# Side-chain changes in a minibinder against a PIN domain-containing protein

Target, a PIN domain-containing protein from Alphaproteobacteria: MAAFVDTNVLLYLISADTRKAAIAEEVLRTGGHVSVQNLAEMTAVCRRKAKMDWEEIEAVRSLVRQQCKVHPLTVSVHNRAFAIAAQTGYSIYDAQILAAAAKAGCGVVLSEDMHDGHDLSALGLPVVIRNPFVGGSQ

Starting binder, 94 residues: SLEKTKKRLIKKIEKAMKVQKDPIIKENLNAYRKLAAKAGKGSPEIEKRILKLSSLKLMVIQQIVETFPLSEEEKKALEEVIEVLKEFIKELKQ

A model of the two together, with the target as the first chain:
């Protein structure tokens, strides 16, 4: 099953946390879906928090682009995200990932920061959020 | 030598870049070539990150060779990169 991968999971690819890094690597190996927003957020965090230079960031960014399908951030995705954010209290940025996942046909969003197990079907969004780091399985 | 292996790796990457037809594969190879060129010159933290990204690159190239409909020329060139990259990773760990 193809999964939509949130930025915080991708960031573990460069993390010193060996257990979570290994899980993120398996996600990358399997392949998945990301938004242009995830690439932008990853770049910003790598630049500002990890103090990576542009060559280092390009190396990880290009690996994600090779292994994942990259989806555009469109007005349609944003409009749906706005409704999701209003109904759930998720940030507009998180809601855009959920909306992008639904549009891509992904039933699962992998994220450490959103509510693990939240099934948004009741809101008409056939997406469930999973934290891939919980319990070291799944 | 790390420097000797690094020079061999860069040469194999450049050769592979010339024959790949997929522009994303070429971009990925070029990005890694620039990173690999920094090996041996950075702080311990930078060297550790080069090792991490090199391991990821090896995994991705191996998967490309296994799953992509590559010509024999393209495949051979990537297999040559894999061979030297394994050596490079071993030396980065030392």

The site was mostly helical. It included a hydrophobic patch (target Leu13, Ala59, Val60 and Leu63), an acidic cluster (Asp53, Glu55, Glu56 and Glu58) and a polar stretch (Ser62, Arg65, Gln66 and Gln67). Binder helix 2 ran along the acidic and polar residues, while helix 3 covered much of the hydrophobic patch and reached target Glu25 and Arg29.

All structures and effects described here came from structure prediction, and binding was never measured. Each step mutated the baseline, the best design up to that point.

Step 1. The helix 2 mutation p.Lys38Glu caused a large predicted loss. Lys38 had formed salt bridges with target Asp53 and Glu55, whereas the variant could not be placed confidently. An added carboxylate was probably repelled by the acidic cluster.

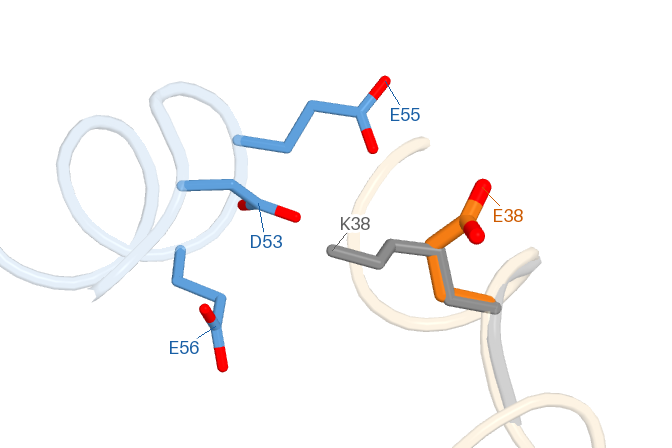
Mutation p.Lys38Glu laid onto the baseline pose near target Asp53, Glu55 and Glu56, with the old side chain gray, the new one orange and target residues blue. In every panel, a dashed line is a polar contact in that particular model; a bond that most other predictions lack is treated as absent in the text.

Step 2. With p.Leu56His in helix 3, the design ranked far lower. Leu56 had packed against target Leu13, Glu25 and Leu63, and no reliable binding arrangement emerged with histidine. A polar ring may have been a poor match for the two target leucines.

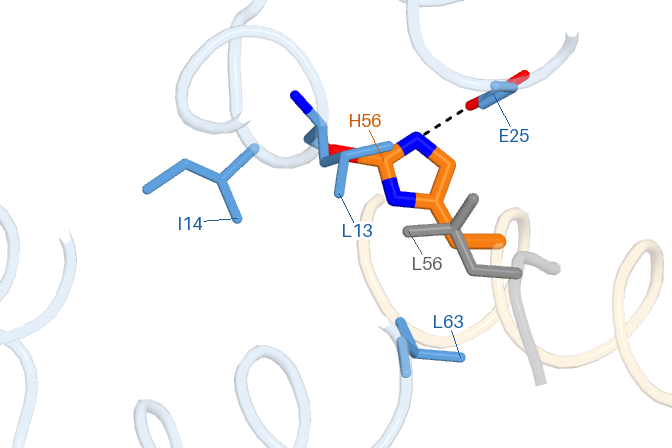
Mutation p.Leu56His with target Leu13, Ile14, Glu25 and Leu63.

Step 3. Together, p.Ala31Tyr and p.Leu35Phe in helix 2 underperformed badly in silico. Ala31 had rested on target Glu58, and Leu35 on target Glu56 and Ala59. The variant's placement was uncertain. Aromatic rings may have crowded these closely apposed helices, although neither mutation was tested alone.

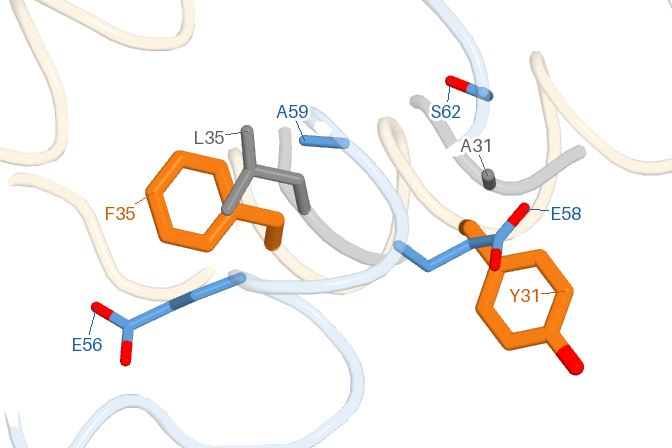
Mutations p.Ala31Tyr and p.Leu35Phe with target Glu56, Glu58, Ala59 and Ser62.

Step 4. The predicted effect of p.Gln63Arg in helix 3 was negative. Like glutamine, arginine packed on target Arg29 and hydrogen-bonded to its backbone, but it lost the hydrogen bond to target Gln67 and brought its positive charge close to Arg29. Those costs apparently outweighed a new bond from binder Arg49 to the backbone of target Ala50.

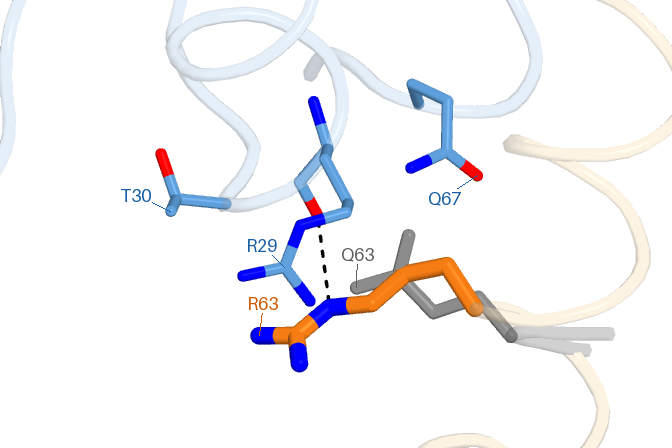
Mutation p.Gln63Arg with target Arg29, Thr30 and Gln67.

Step 5. Predicted affinity decreased sharply with p.Ala31Gly in helix 2. Without the methyl group, the residue only grazed target Glu58, and binder Lys34 no longer packed on target Glu55. The loss may have reflected both poorer packing and glycine's tendency to destabilize helices.

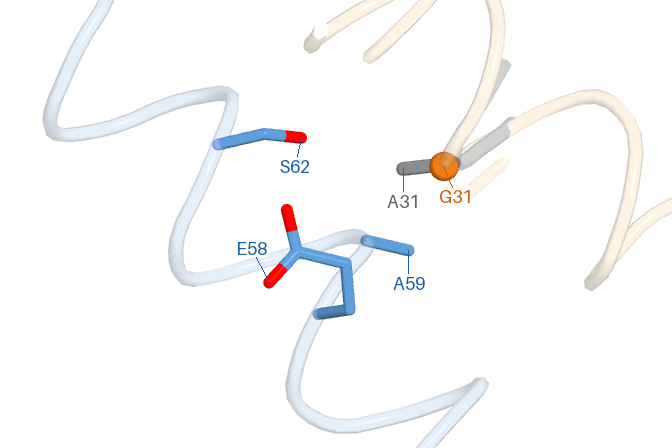
Mutation p.Ala31Gly with target Glu58, Ala59 and Ser62.

Step 6. Combining p.Ile24Gln in helix 2 with p.Leu56His in helix 3 gave a large predicted loss. Gln24 traded packing on target Gln66 for a hydrogen bond to the backbone of target Arg65. His56 kept leucine's packing partners and added hydrogen bonds to target Glu25 and the Leu13 backbone, while binder Glu27 came close to the like-charged target Glu58. The new bonds perhaps did not repay the cost of burying polar groups. Histidine alone had already scored poorly, so the effect of Gln24 remained unclear.

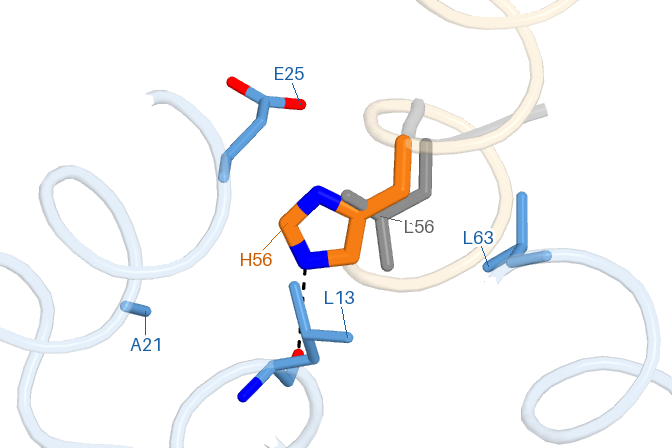
Mutation p.Leu56His with target Leu13, Ala21, Glu25 and Leu63.

Step 7. The design carrying p.Lys34Glu in helix 2 ranked far below the baseline. Lys34 had lain against target Glu55, and the glutamate variant yielded no dependable model of the complex. As in step 1, repulsion from the acidic cluster was the likely cause.

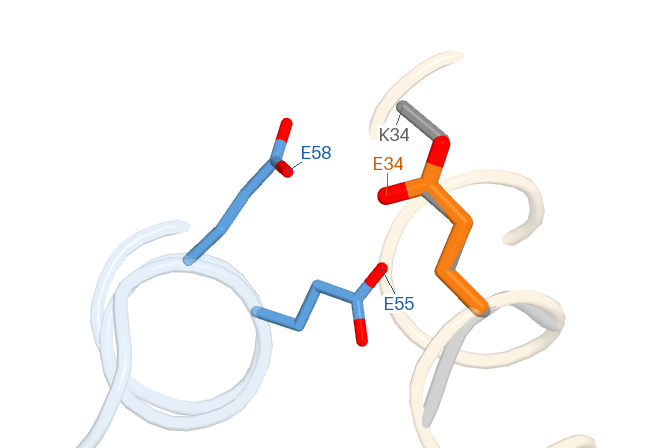
Mutation p.Lys34Glu laid onto the baseline pose near target Glu55 and Glu58.

Step 8. The pair p.Leu56Ile, in helix 3, and p.Phe68Lys, in a loop, outperformed the baseline in silico. Ile56 packed on target Leu13, Glu25 and Leu63 as leucine had, and Lys68, like phenylalanine, made only marginal contact with target Gln66. These unchanged contacts did not explain the gain, and neither mutation could be credited individually. Both were carried forward.

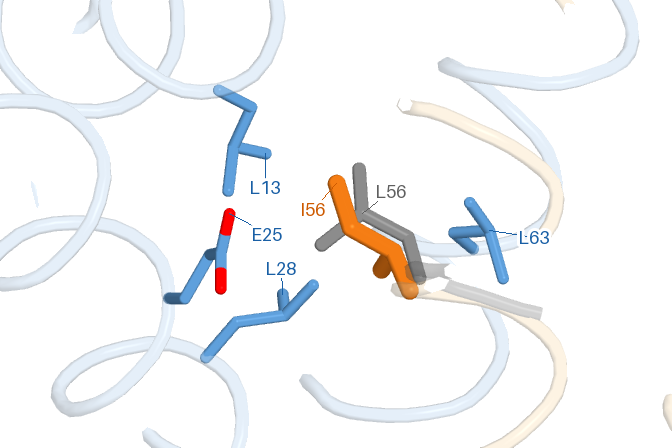
Mutation p.Leu56Ile with target Leu13, Glu25, Leu28 and Leu63.

Step 9. Predicted affinity increased with p.Ile46Lys in helix 3. Isoleucine had scarcely reached target Glu56, whereas lysine formed salt bridges with both Asp53 and Glu56. A long, positive side chain appeared to suit this acidic edge, even though binder Lys34 lost its packing on target Glu55. The mutation joined the baseline.

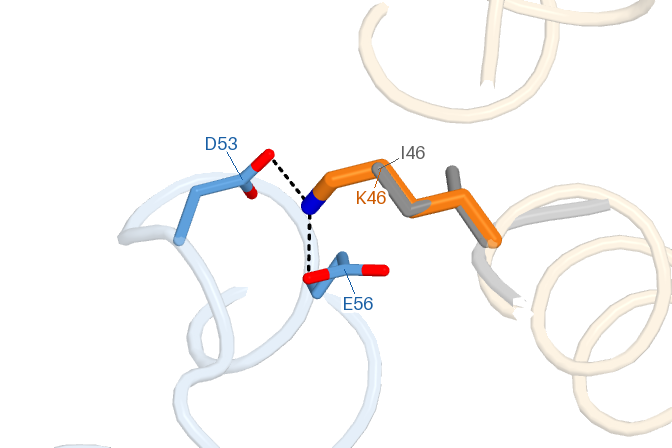
Mutation p.Ile46Lys with target Asp53 and Glu56.

Step 10. The predicted effect of p.Asn28Leu in helix 2 was about neutral. Asparagine had hydrogen-bonded to the side chain and backbone of target Ser62; leucine instead packed on target Ser62, Leu63 and Gln66. Binder Lys57 also gained contacts with target Ala59, and binder Glu27 with target Arg65. Broader packing seemed to offset the lost bonds, and the baseline kept Asn28.

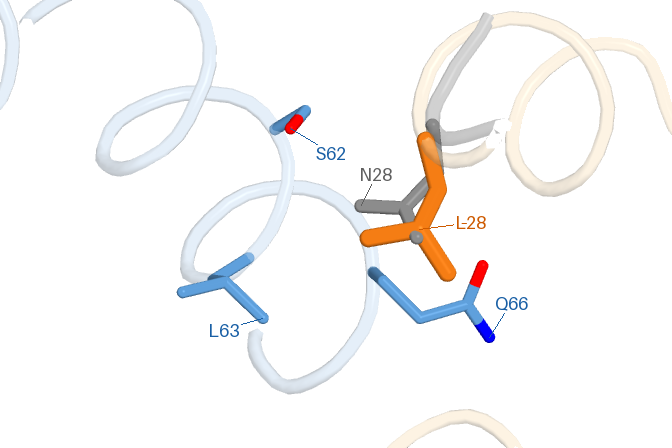
Mutation p.Asn28Leu with target Ser62, Leu63 and Gln66.

Step 11. At the same position, p.Asn28Val ranked lower than the baseline. Valine packed on target Ser62 and Gln66 but did not reach Leu63. It gave up asparagine's hydrogen bonds and was probably too short to compensate as leucine had.

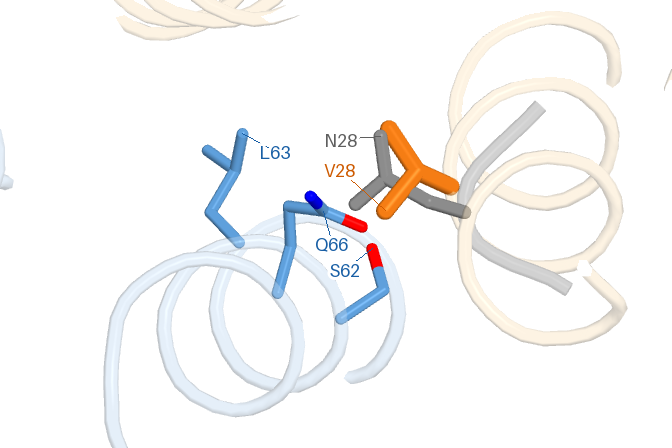
Mutation p.Asn28Val with target Ser62, Leu63 and Gln66.

Step 12. The helix 2 mutation p.Leu35Ala had a strongly negative predicted effect. Leucine's packing on target Glu56 and Ala59 shrank to a glancing contact with Ala59. Binder Lys52 also exchanged its salt bridge with target Glu25 for a hydrogen bond to the backbone of target Ser15. Leucine's bulk seemed to help seat the binder.

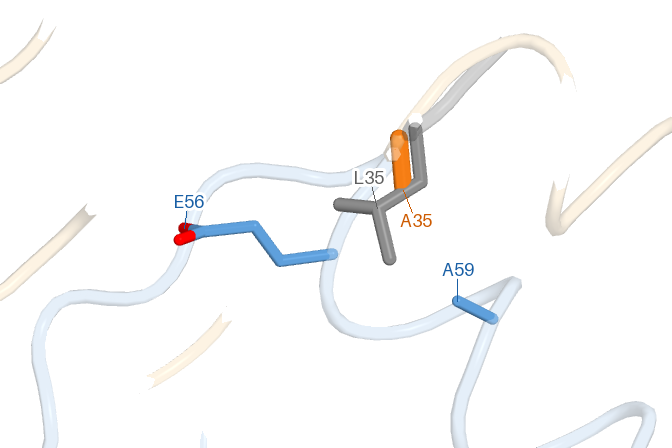
Mutation p.Leu35Ala with target Glu56 and Ala59.

Step 13. With p.Lys38Met in helix 2, predicted affinity was essentially unchanged. Methionine packed on target Glu55 in place of the salt bridges to Asp53 and Glu55. Salt bridges from binder Lys46 to target Glu56 and from binder Lys52 to target Glu25 also disappeared. Read with step 1, this suggested that avoiding negative charge here mattered more than keeping positive charge, at least with Lys46 present. Lys38 was retained.

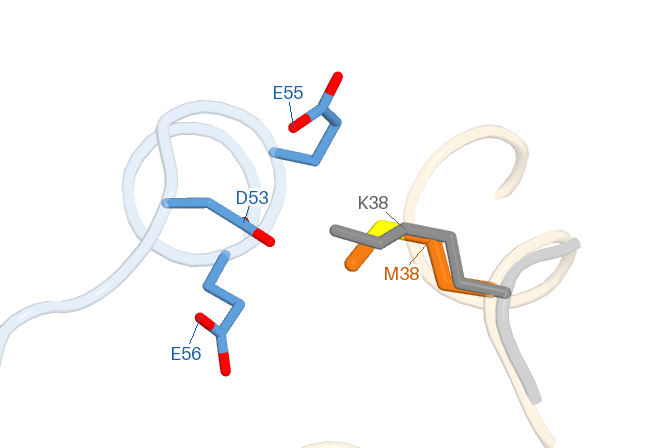
Mutation p.Lys38Met with target Asp53, Glu55 and Glu56.

Step 14. Introducing p.Ala31Ser in helix 2 and p.Leu53Ala in helix 3 produced a large predicted loss. Ser31 only brushed target Glu55 and Glu58, and Ala53 lost leucine's packing on target Val60. The binder shifted, making some new contacts but losing those of its Ile24, Glu27 and Asn28 with target Gln66, Arg65 and the Ser62 backbone, respectively. A gap over the hydrophobic patch was a plausible cause, but serine may also have contributed.

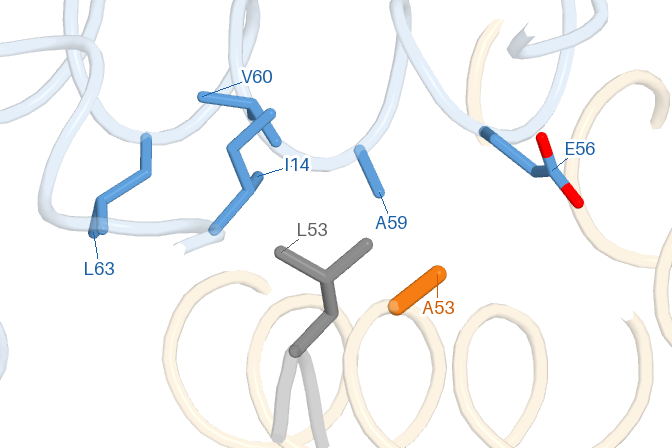
Mutation p.Leu53Ala with target Ile14, Glu56, Ala59, Val60 and Leu63.

Step 15. The helix 3 mutation p.Lys57Phe brought a predicted gain. Lysine had made little contact with target Leu63, whereas phenylalanine packed against it. Binder Asn28 also came to pack on Leu63, losing its side-chain hydrogen bond to target Ser62. Fuller nonpolar coverage of this leucine probably accounted for the improvement, and Phe57 entered the baseline.

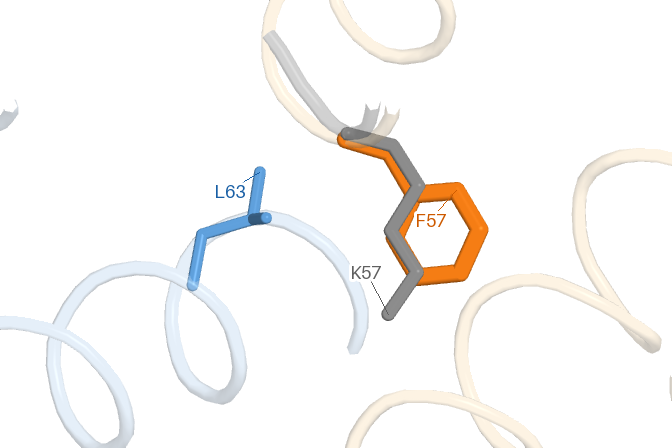
Mutation p.Lys57Phe with target Leu63.

Step 16. The double mutant p.Glu45Gly and p.Val60Gln, both in helix 3, ranked far lower. Position 45 had no stable target contact before or after. Gln60 kept valine's packing on target Leu63, Gln66 and Gln67 and added a hydrogen bond to the Leu63 backbone, while binder Asn28 lost its packing on that leucine. Either a buried amide or a helix weakened by glycine could have been responsible.

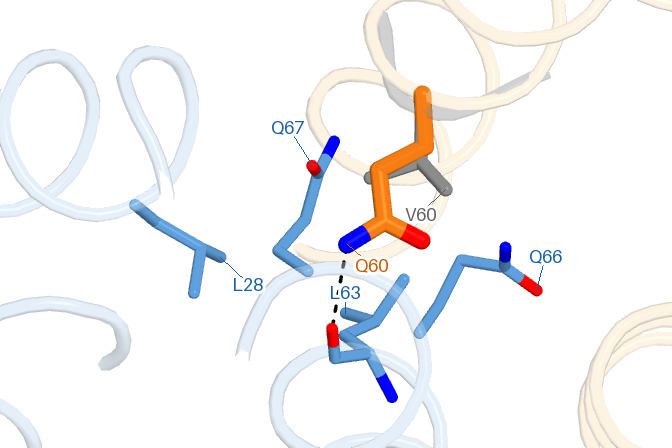
Mutation p.Val60Gln with target Leu28, Leu63, Gln66 and Gln67.

Step 17. The helix 2 mutations p.Ala31Gln and p.Lys34Met underperformed in silico. Gln31 packed on target Ser62 as well as Glu58. Lys34 had formed a salt bridge with target Glu58 in this baseline, whereas methionine merely grazed Glu55. Binder Glu27 lost its salt bridge with target Arg65 and approached Glu58. Poorer charge pairing may have explained the loss, but the mutations were not separated.

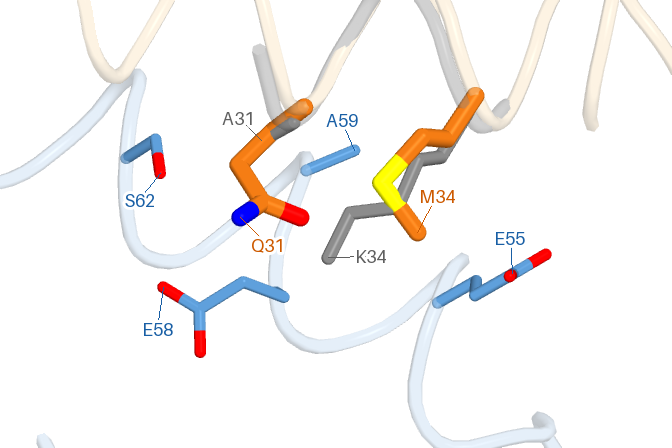
Mutations p.Ala31Gln and p.Lys34Met with target Glu55, Glu58, Ala59 and Ser62.

The best design was the step 15 variant, carrying p.Ile46Lys, p.Leu56Ile, p.Lys57Phe and p.Phe68Lys. It ranked far higher than the starting binder, and its interface was predicted with confidence.

Final binder: SLEKTKKRLIKKIEKAMKVQKDPIIKENLNAYRKLAAKAGKGSPEKEKRILKLSSIFLMVIQQIVETKPLSEEEKKALEEVIEVLKEFIKELKQ

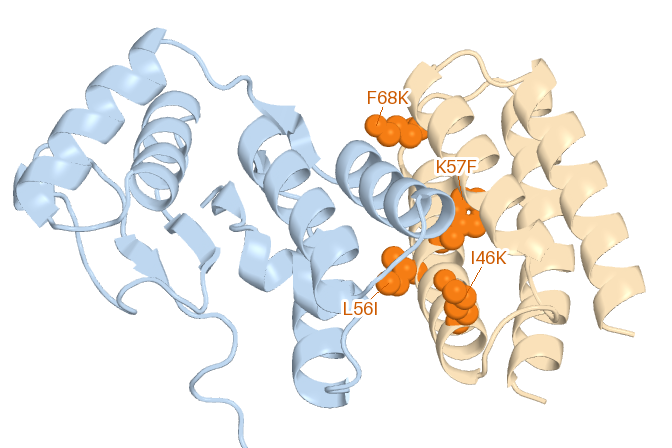
The final complex, with the target pale blue, the binder pale orange and the side chains that differ from the start as orange spheres.

Overall, the predictions favored nonpolar coverage of target Leu13, Ala59, Val60 and Leu63. On the binder, this meant leucine at 35 and 53, isoleucine or leucine at 56, phenylalanine at 57 and valine at 60, although the evidence at 53 and 60 came only from paired mutations. Alanine at 35 and histidine at 56 were strongly disfavored, and no tested replacement improved on binder Ala31.

Toward the target's acidic cluster, the predictions favored lysine at binder position 46, supported by Lys34, Lys38 and Arg49. Methionine was tolerated at 38, but glutamate at 34 or 38 was to be avoided. Beside target Arg29, neutral glutamine was preferred to arginine at binder position 63. Binder position 28 suited either asparagine, which bonded to target Ser62, or leucine, which reached target Leu63, while the shorter valine was disfavored.